Target, a bacterial EthD domain-containing protein: MIKVLSLLTRKDGISHEAFVRRLYEIHAPLALAVPGIRRYVQSHILDSLTRPDIPETDMAVDGIAELWYDDLDSFRHAAATPEMKTLTDDGALFIGRIKTYVIEEREIIPKNK

Starting minibinder: SDDLFKYLEKQFKALRAAALESEEGLKKFRDFAKMIENLYKGVKRLLKQMEEASDEVPEEQIREVARKLKRLKKFLKKVKKIAKELGVA

Computed backbone of the complex, before any changes:
């Protein structure tokens, strides 16, 4: 199982609250049409923290999207669907910057149950 | 939510109008109709999963998804009717 993680920054002229509302209330339901998504989690940014010993990156993040697929082939198949195009086209209306990672998770402390 | 169905109605109206203008518009409407059908199926699967885990899922959340599914079924019927009239279903 693989995870696709995206860091999302709102478009100029959109408040953080409007971005989060759009992401959750319109964008997330559209993902239910896409084949092969096993799990979808959104993290809505409440606040950011700084370390005095490590310089920050310049990227502002308003949300984090995590989608799980069985494997890379399942992800590539899903990415080629019209349903995924609908999803990404919707995202382009309110997402100003995006950085996406394909992730292999390594669990260090197991989730209970 | 009301926001989702307002969005879907807006897209439906725009894509129906585009379908009358060009072959590309017809293809976009067909893809939209398929997307709505898959969305209905996805929400239906979600409802089944929530019902199977009913001890862990608040009953009100299950009812909300069931209402969404019912609204989506009606919307899908409307979209399929227009797709058939346009010759793309």
């Amino acid at each position: 199982m693989i995870k696709v993680l995206s860091l999302l920054t709102r478009k100029d002229g959109i408040s953080h609250e409007a971005f989060v509302r759009r992401l959750y209330e319109i964008h997330a339901p559209l993902a239910l049409a896409v084949p092969g998504i096993r799990r979808y989690v959104q993290s809505h940014i409440l606040d950011s923290l700084t370390r005095p010993d490590i310089p920050e990156t310049d990227m502002a993040v308003d949300g984090i999207a995590e989608l799980w697929y069985d494997d890379l082939d399942s992800f590539r198949h899903a990415a080629a669907t019209p349903e995924m195009k609908t999803l990404t086209d919707d995202g382009a209306l309110f997402i100003g910057r995006i950085k996406t990672y394909v992730i292999e998770e390594r669990e260090i402390i197991p989730k209970n149950k | 939510s009301d926001d989702l169905f307002k969005y879907l109605e807006k897209q439906f109206k725009a894509l129906r109008a585009a379908a009358l203008e060009s072959e590309e518009g017809l293809k976009k409407f067909r893809d939209f109709a398929k997307m709505i059908e898959n969305l209905y199926k996805g929400v239906k699967r979600l409802l089944k999963q929530m019902e199977e885990a009913s001890d862990e899922v608040p009953e009100e959340q299950i009812r909300e998804v069931a209402r969404k599914l019912k609204r989506l079924k009606k919307f899908l019927k409307k979209v399929k009717k227009i797709a058939k009239e346009l010759g793309v279903a």

All structures here, and all verdicts on whether an edit helps, harms or preserves binding, are computed rather than measured.

## Leu4Phe with Phe12Met

The binder's Leu4, in helix 1, rests on target Pro29, while its Phe12 has no lasting target contact. What do Leu4Phe and Phe12Met do together?

Prediction: The modelled interaction gets much weaker than for the starting design, which remains the current lead. The mutant cannot be placed reliably on the target, so its contacts are unknown, and neither edit can be singled out.

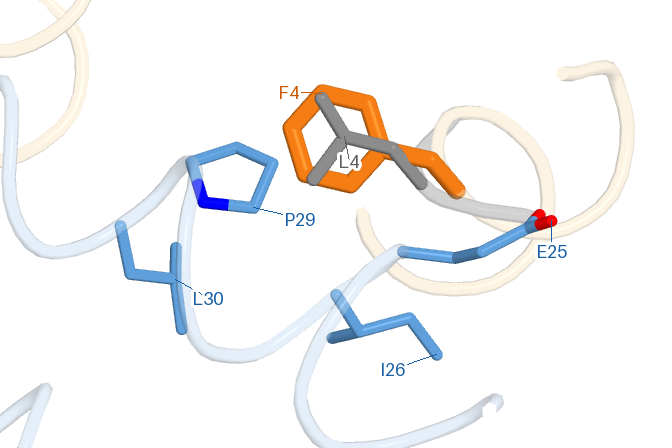
Leu4Phe overlaid on the earlier pose near target Ile26, Pro29 and Leu30, with the old side chain gray, the new one orange and target residues blue. In every panel, a dashed line is a polar contact in that particular model; the discussion ignores those that don't recur across predictions.

## Leu4Arg

What if Leu4Arg puts a charged side chain where the binder's leucine meets target Pro29?

Prediction: This mutant is a far poorer predicted binder and is dropped. No dependable pose emerges. Proline offers a nonpolar ring, which probably cannot compensate arginine for losing the water around its charge.

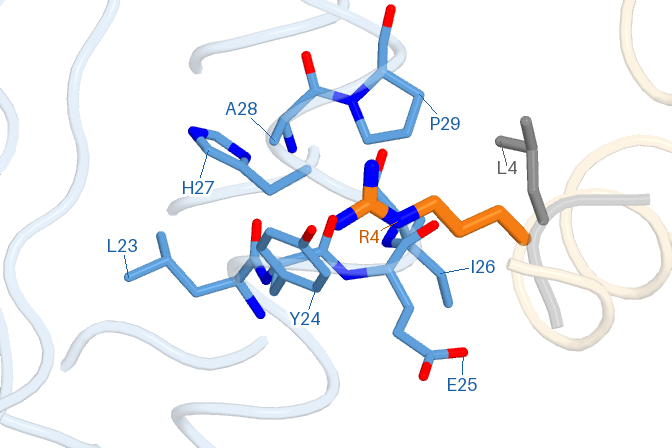
Leu4Arg overlaid on the earlier pose, beside target residues Leu23 through Pro29.

## Gly42Val

Gly42, in the binder's helix 2, just grazes target Leu32. How does adding a side chain through Gly42Val fare?

Prediction: The edit is predicted to weaken binding greatly, so glycine stays. The mutant's placement is uncertain. Branched valine may need more room than this close approach allows.

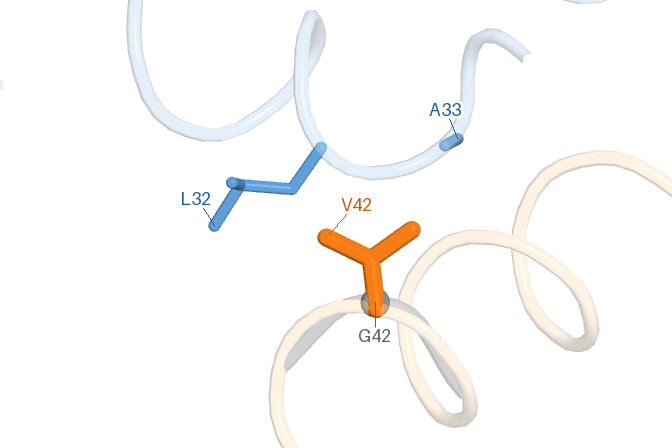
Gly42Val overlaid on the earlier pose, with target Leu32 and Ala33.

## Asp3Glu

Asp3, in the binder's helix 1, forms a salt bridge with target Arg21, touches target Ile26 and lies near the negative charge of target Glu25. What follows from Asp3Glu?

Prediction: Predicted binding is stronger, and this mutant becomes the current lead. Glu3 lies against target Glu25 and Ile26, with the like charges still close. The salt bridge is gone, as is a hydrogen bond from binder Ser1 to target Glu25. The extra methylene may improve packing, but the contacts do not readily explain the gain.

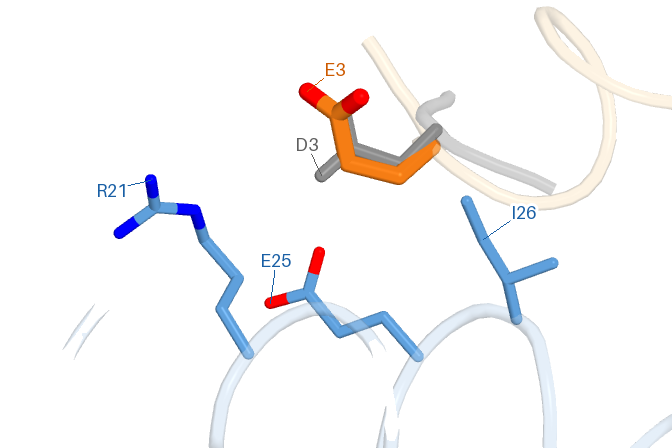
Asp3Glu with target Arg21, Glu25 and Ile26.

## Leu4Tyr with Glu56Arg

Binder Leu4 still sits on target Pro29, whereas Glu56, in a binder loop, makes no consistent target contact. How does the current lead respond to Leu4Tyr plus Glu56Arg?

Prediction: Predicted affinity is much lower, and neither edit is kept. With no trustworthy pose, this mutant alone cannot separate the effect of the larger ring from that of the charge reversal.

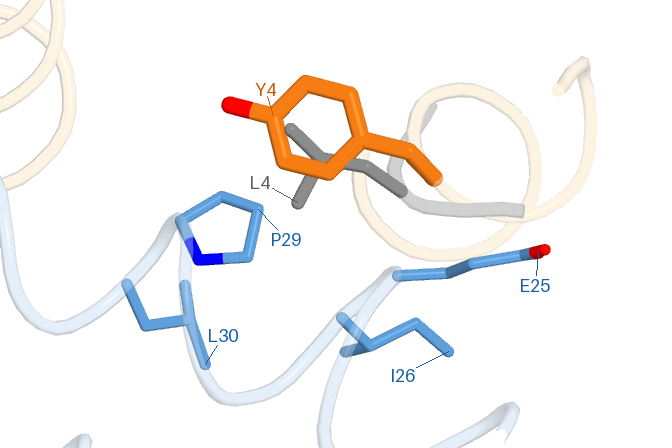
Leu4Tyr overlaid on the earlier pose, with target Glu25, Ile26, Pro29 and Leu30.

## Leu4Tyr alone

What happens when Leu4Tyr is the only edit, replacing the leucine against target Pro29?

Prediction: Again the modelled interaction gets far weaker, and leucine stays. No reliable pose is found. Tyrosine is thus enough to cause a large loss without Glu56Arg, perhaps because its long, hydroxyl-tipped ring fits poorly where leucine sits in the current lead.

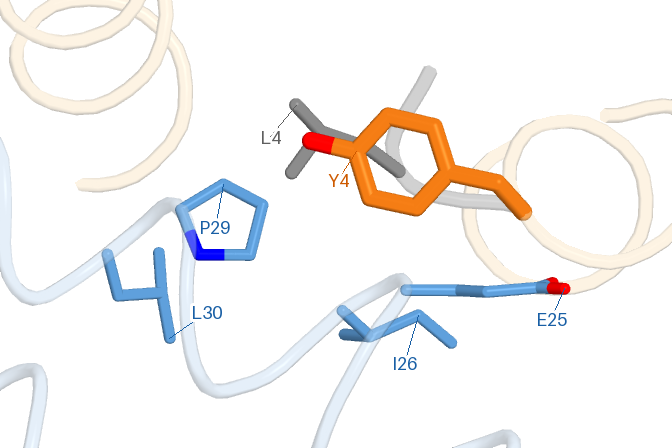
Leu4Tyr with target Glu25, Ile26, Pro29 and Leu30.

## Leu39Phe

Leu39, in the binder's helix 2, lightly brushes target Pro29, Leu30, Leu32 and Ala33. What does Leu39Phe do on this nonpolar patch?

Prediction: It gives a poorer predicted binder and is set aside. Phe39 does settle against target Pro29, Leu30 and Ala33, but binder Asn38 loses its contact with target Ala33 and its hydrogen bond to target Glu83. The ring seems to gain its packing at a neighbour's expense.

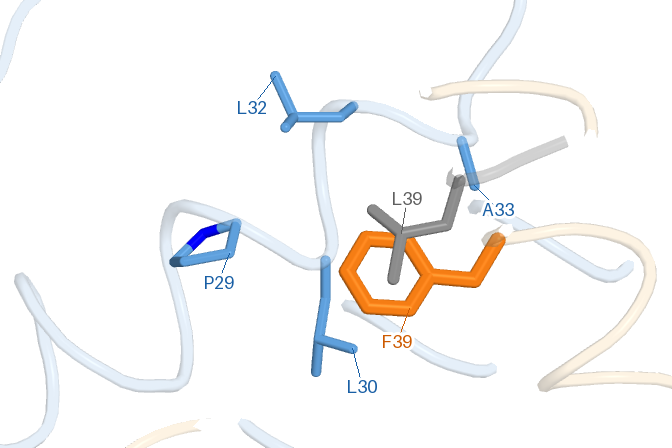
Leu39Phe with target Pro29, Leu30, Leu32 and Ala33.

## Met35Gln

In the current lead, Met35 of helix 2 leans on target Thr86. What is the effect of Met35Gln, similar in length but more polar?

Prediction: Predicted binding is much weaker, so methionine is retained. The bound arrangement is too uncertain to read. An amide may be costly to shield from water at a spot that suits methionine's nonpolar end.

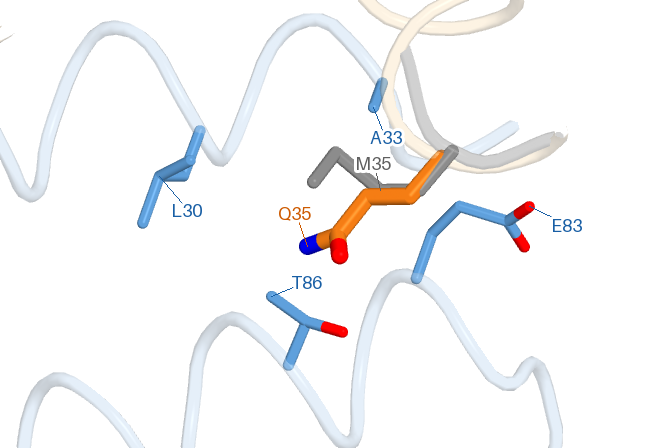
Met35Gln overlaid on the earlier pose, with target Leu30, Ala33, Glu83 and Thr86.

## Leu39Asn

How does Leu39Asn fare, given that the binder's leucine only skims target Pro29, Leu30, Leu32 and Ala33?

Prediction: The edit is predicted to weaken binding sharply and is discarded. The mutant has no dependable pose. Those target side chains offer asparagine no hydrogen-bond partner, so even light contact here probably calls for a nonpolar residue.

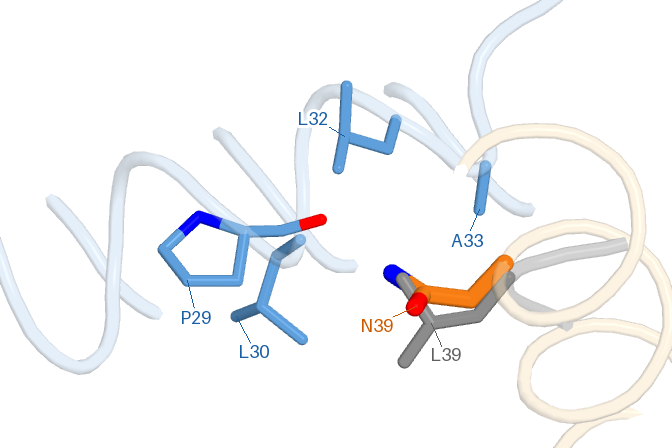
Leu39Asn overlaid on the earlier pose, with target Pro29, Leu30, Leu32 and Ala33.

## Phe12Met with Leu46Arg

Binder Phe12 has no regular target partner, and Leu46, in helix 2, only just reaches target Leu32. What comes of combining Phe12Met and Leu46Arg?

Prediction: The modelled interaction gets much stronger, and both edits join Asp3Glu in the current lead. Arg46 lies against target Leu32 and hydrogen-bonds to the backbone of target Leu32, Val34 and Ile37, while Met12 makes no lasting target contact.

The binder also shifts. Its Leu4 now reaches target Ile26, and its Tyr7 gains packing and a hydrogen bond with target Arg22, although its Asn38 lets go of target Ala33 and Glu83. Arginine can donate hydrogen bonds to carbonyls exposed where a target helix gives way to a loop. That is a plausible source of the gain, but no mutant separates it from an indirect effect of Met12.

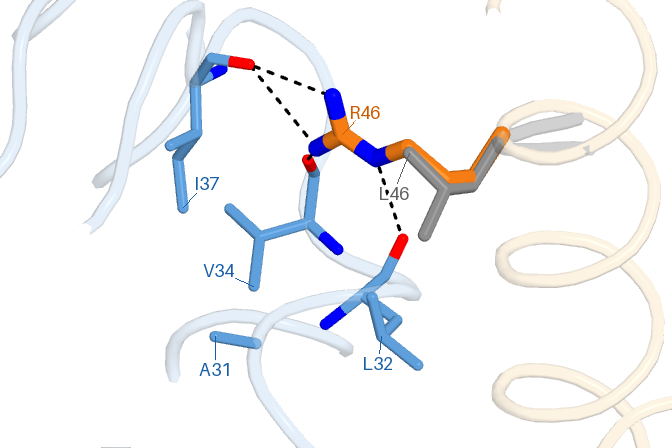
Leu46Arg, with the old binder overlaid on the new pose, near target Ala31, Leu32, Val34 and Ile37.

## Leu4Phe with Glu64Arg

Binder Leu4 now touches target Ile26 and Pro29, while Glu64, in the binder's helix 3, has no persistent target contact. What do Leu4Phe and Glu64Arg do here?

Prediction: Predicted affinity is about the same, and the current lead stands. Phe4 keeps leucine's partners and adds target Leu30. Binder Lys68 reaches target Leu32, and the charge of binder Glu3 is no longer near target Glu25. Phenylalanine is therefore not always harmful at position 4. The shifted pose may make room for it, though the accompanying edit also differs from before.

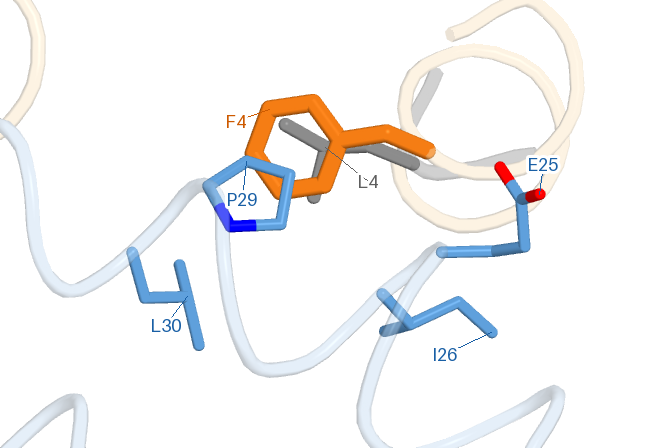
Leu4Phe with target Glu25, Ile26, Pro29 and Leu30.

## Asn38His with Leu39Val

Binder Asn38 is in marginal contact with target Ala33, Pro82 and Glu83, and binder Leu39 rests on target Leu30. How do Asn38His and Leu39Val compare?

Prediction: Predicted binding is essentially unchanged, so neither is adopted. His38 fits against target Pro82 and Glu83, and Val39 still meets target Leu30. Valine may preserve the nonpolar contact without phenylalanine's bulk, although the two edits could also offset each other.

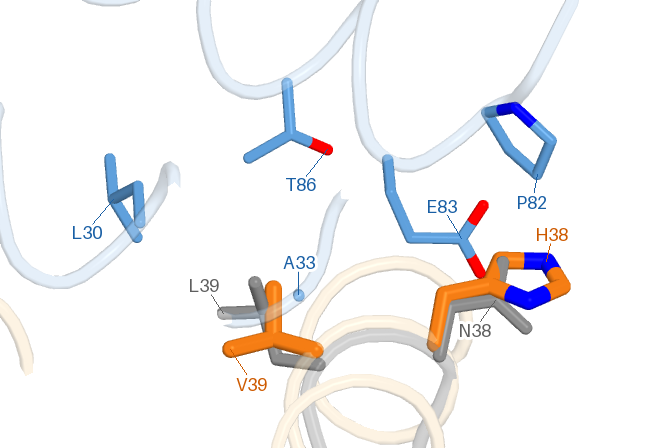
Leu39Val and Asn38His with target Leu30, Ala33, Pro82, Glu83 and Thr86.

## Met35Thr with Val65Leu

Binder Met35 contacts target Thr86, and Val65, in the binder's helix 3, contacts target Leu32. What results from Met35Thr with Val65Leu?

Prediction: Predicted affinity is lower, and both edits are left behind. Each new side chain keeps its predecessor's partner, but binder Lys68 trades target Pro29 for Leu32. Shorter, more polar threonine may cover its site less well, or the larger leucine may nudge helix 3. Either edit could be responsible.

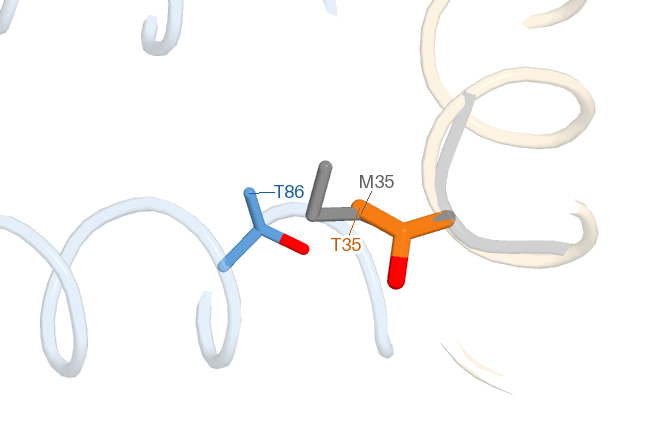
Met35Thr with target Thr86.

## Lys68Ala

Lys68, in the binder's helix 3, lies against target Pro29. What does trimming it through Lys68Ala do?

Prediction: The modelled interaction gets weaker, so lysine stays. Ala68 makes no sustained target contact. Lysine's long hydrocarbon stem probably supplies useful packing against the proline ring, beyond alanine's reach.

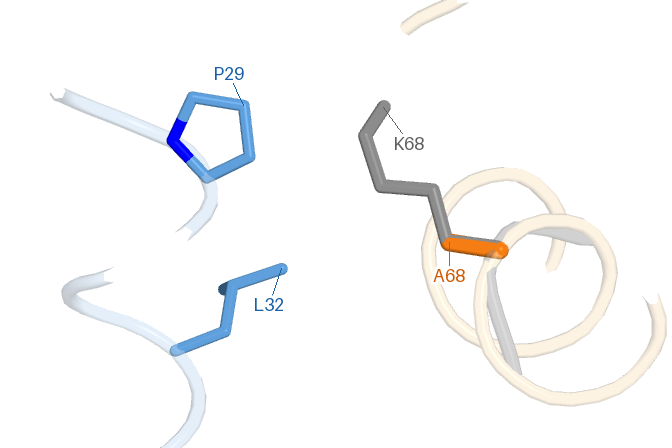
Lys68Ala with target Pro29 and Leu32.

## Tyr7His

Tyr7, in the binder's helix 1, touches target Arg22 and Ile26 and hydrogen-bonds to that arginine. How does Tyr7His fare?

Prediction: The mutant is a comparable predicted binder, and the current lead is unchanged. His7 keeps only target Ile26, while binder Leu4 loses its own contact with that residue. This suggests that the link to target Arg22 is dispensable.

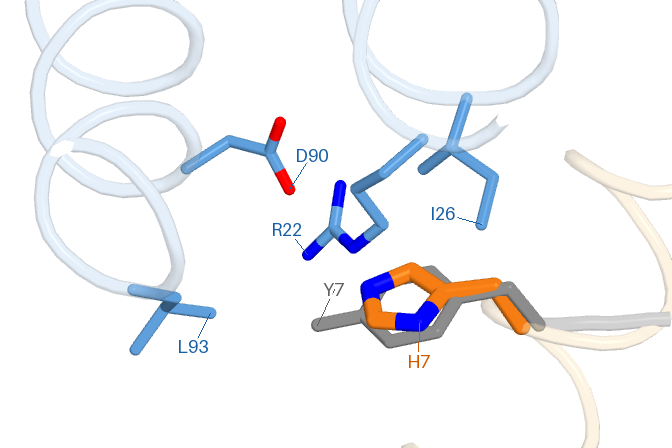
Tyr7His with target Arg22, Ile26, Asp90 and Leu93.

## Lys80Leu with Ala89Gln

Neither Lys80, in the binder's helix 3, nor Ala89, at its C-terminus, steadily engages the target. What do Lys80Leu and Ala89Gln change?

Prediction: The modelled interaction stays about as strong, and the edits are not carried forward. Neither new side chain engages the target either, which likely explains the indifference.

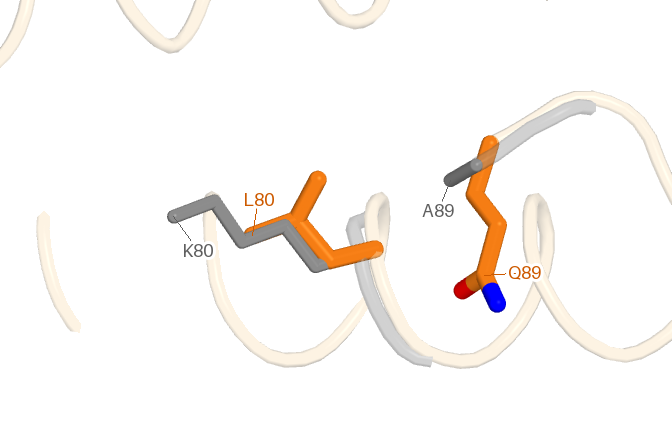
Lys80Leu and Ala89Gln, with no target residue near enough to draw.

## The resulting design

The best design overall carries Asp3Glu, Phe12Met and Leu46Arg. Its predicted binding is far stronger than the starting design's, and its interface is modelled with confidence.

Final sequence: SDELFKYLEKQMKALRAAALESEEGLKKFRDFAKMIENLYKGVKRRLKQMEEASDEVPEEQIREVARKLKRLKKFLKKVKKIAKELGVA

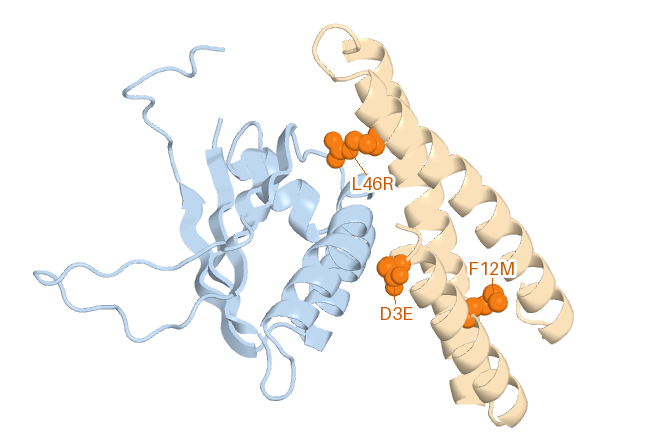
The whole final complex, with the target pale blue, the binder pale orange and side chains that differ from the start as orange spheres.

## What does this target want from a binder?

The predictions favor nonpolar coverage of target Ile26, Pro29, Leu30, Leu32 and Ala33. The binder supplies it through Leu4, a ring at position 7, a modest aliphatic residue at 39, Val43, Val65 and the long stem of Lys68, while its Met35 covers target Thr86.

They also favor hydrogen-bond donors at the end of that nonpolar target helix. Binder Arg46, introduced together with Met12, reaches the backbone of target Leu32, Val34 and Ile37, and binder Arg45 reaches that of target Ala33. At binder position 3, glutamate is preferred to aspartate even without the salt bridge.

On the binder, the predictions argue against polar amides at 35 and 39, phenylalanine at 39, valine in place of Gly42 and cutting Lys68 back to alanine. Leucine is the safest choice at position 4: arginine and tyrosine fare badly before the pose shifts, and phenylalanine is tolerated only afterwards, alongside Glu64Arg.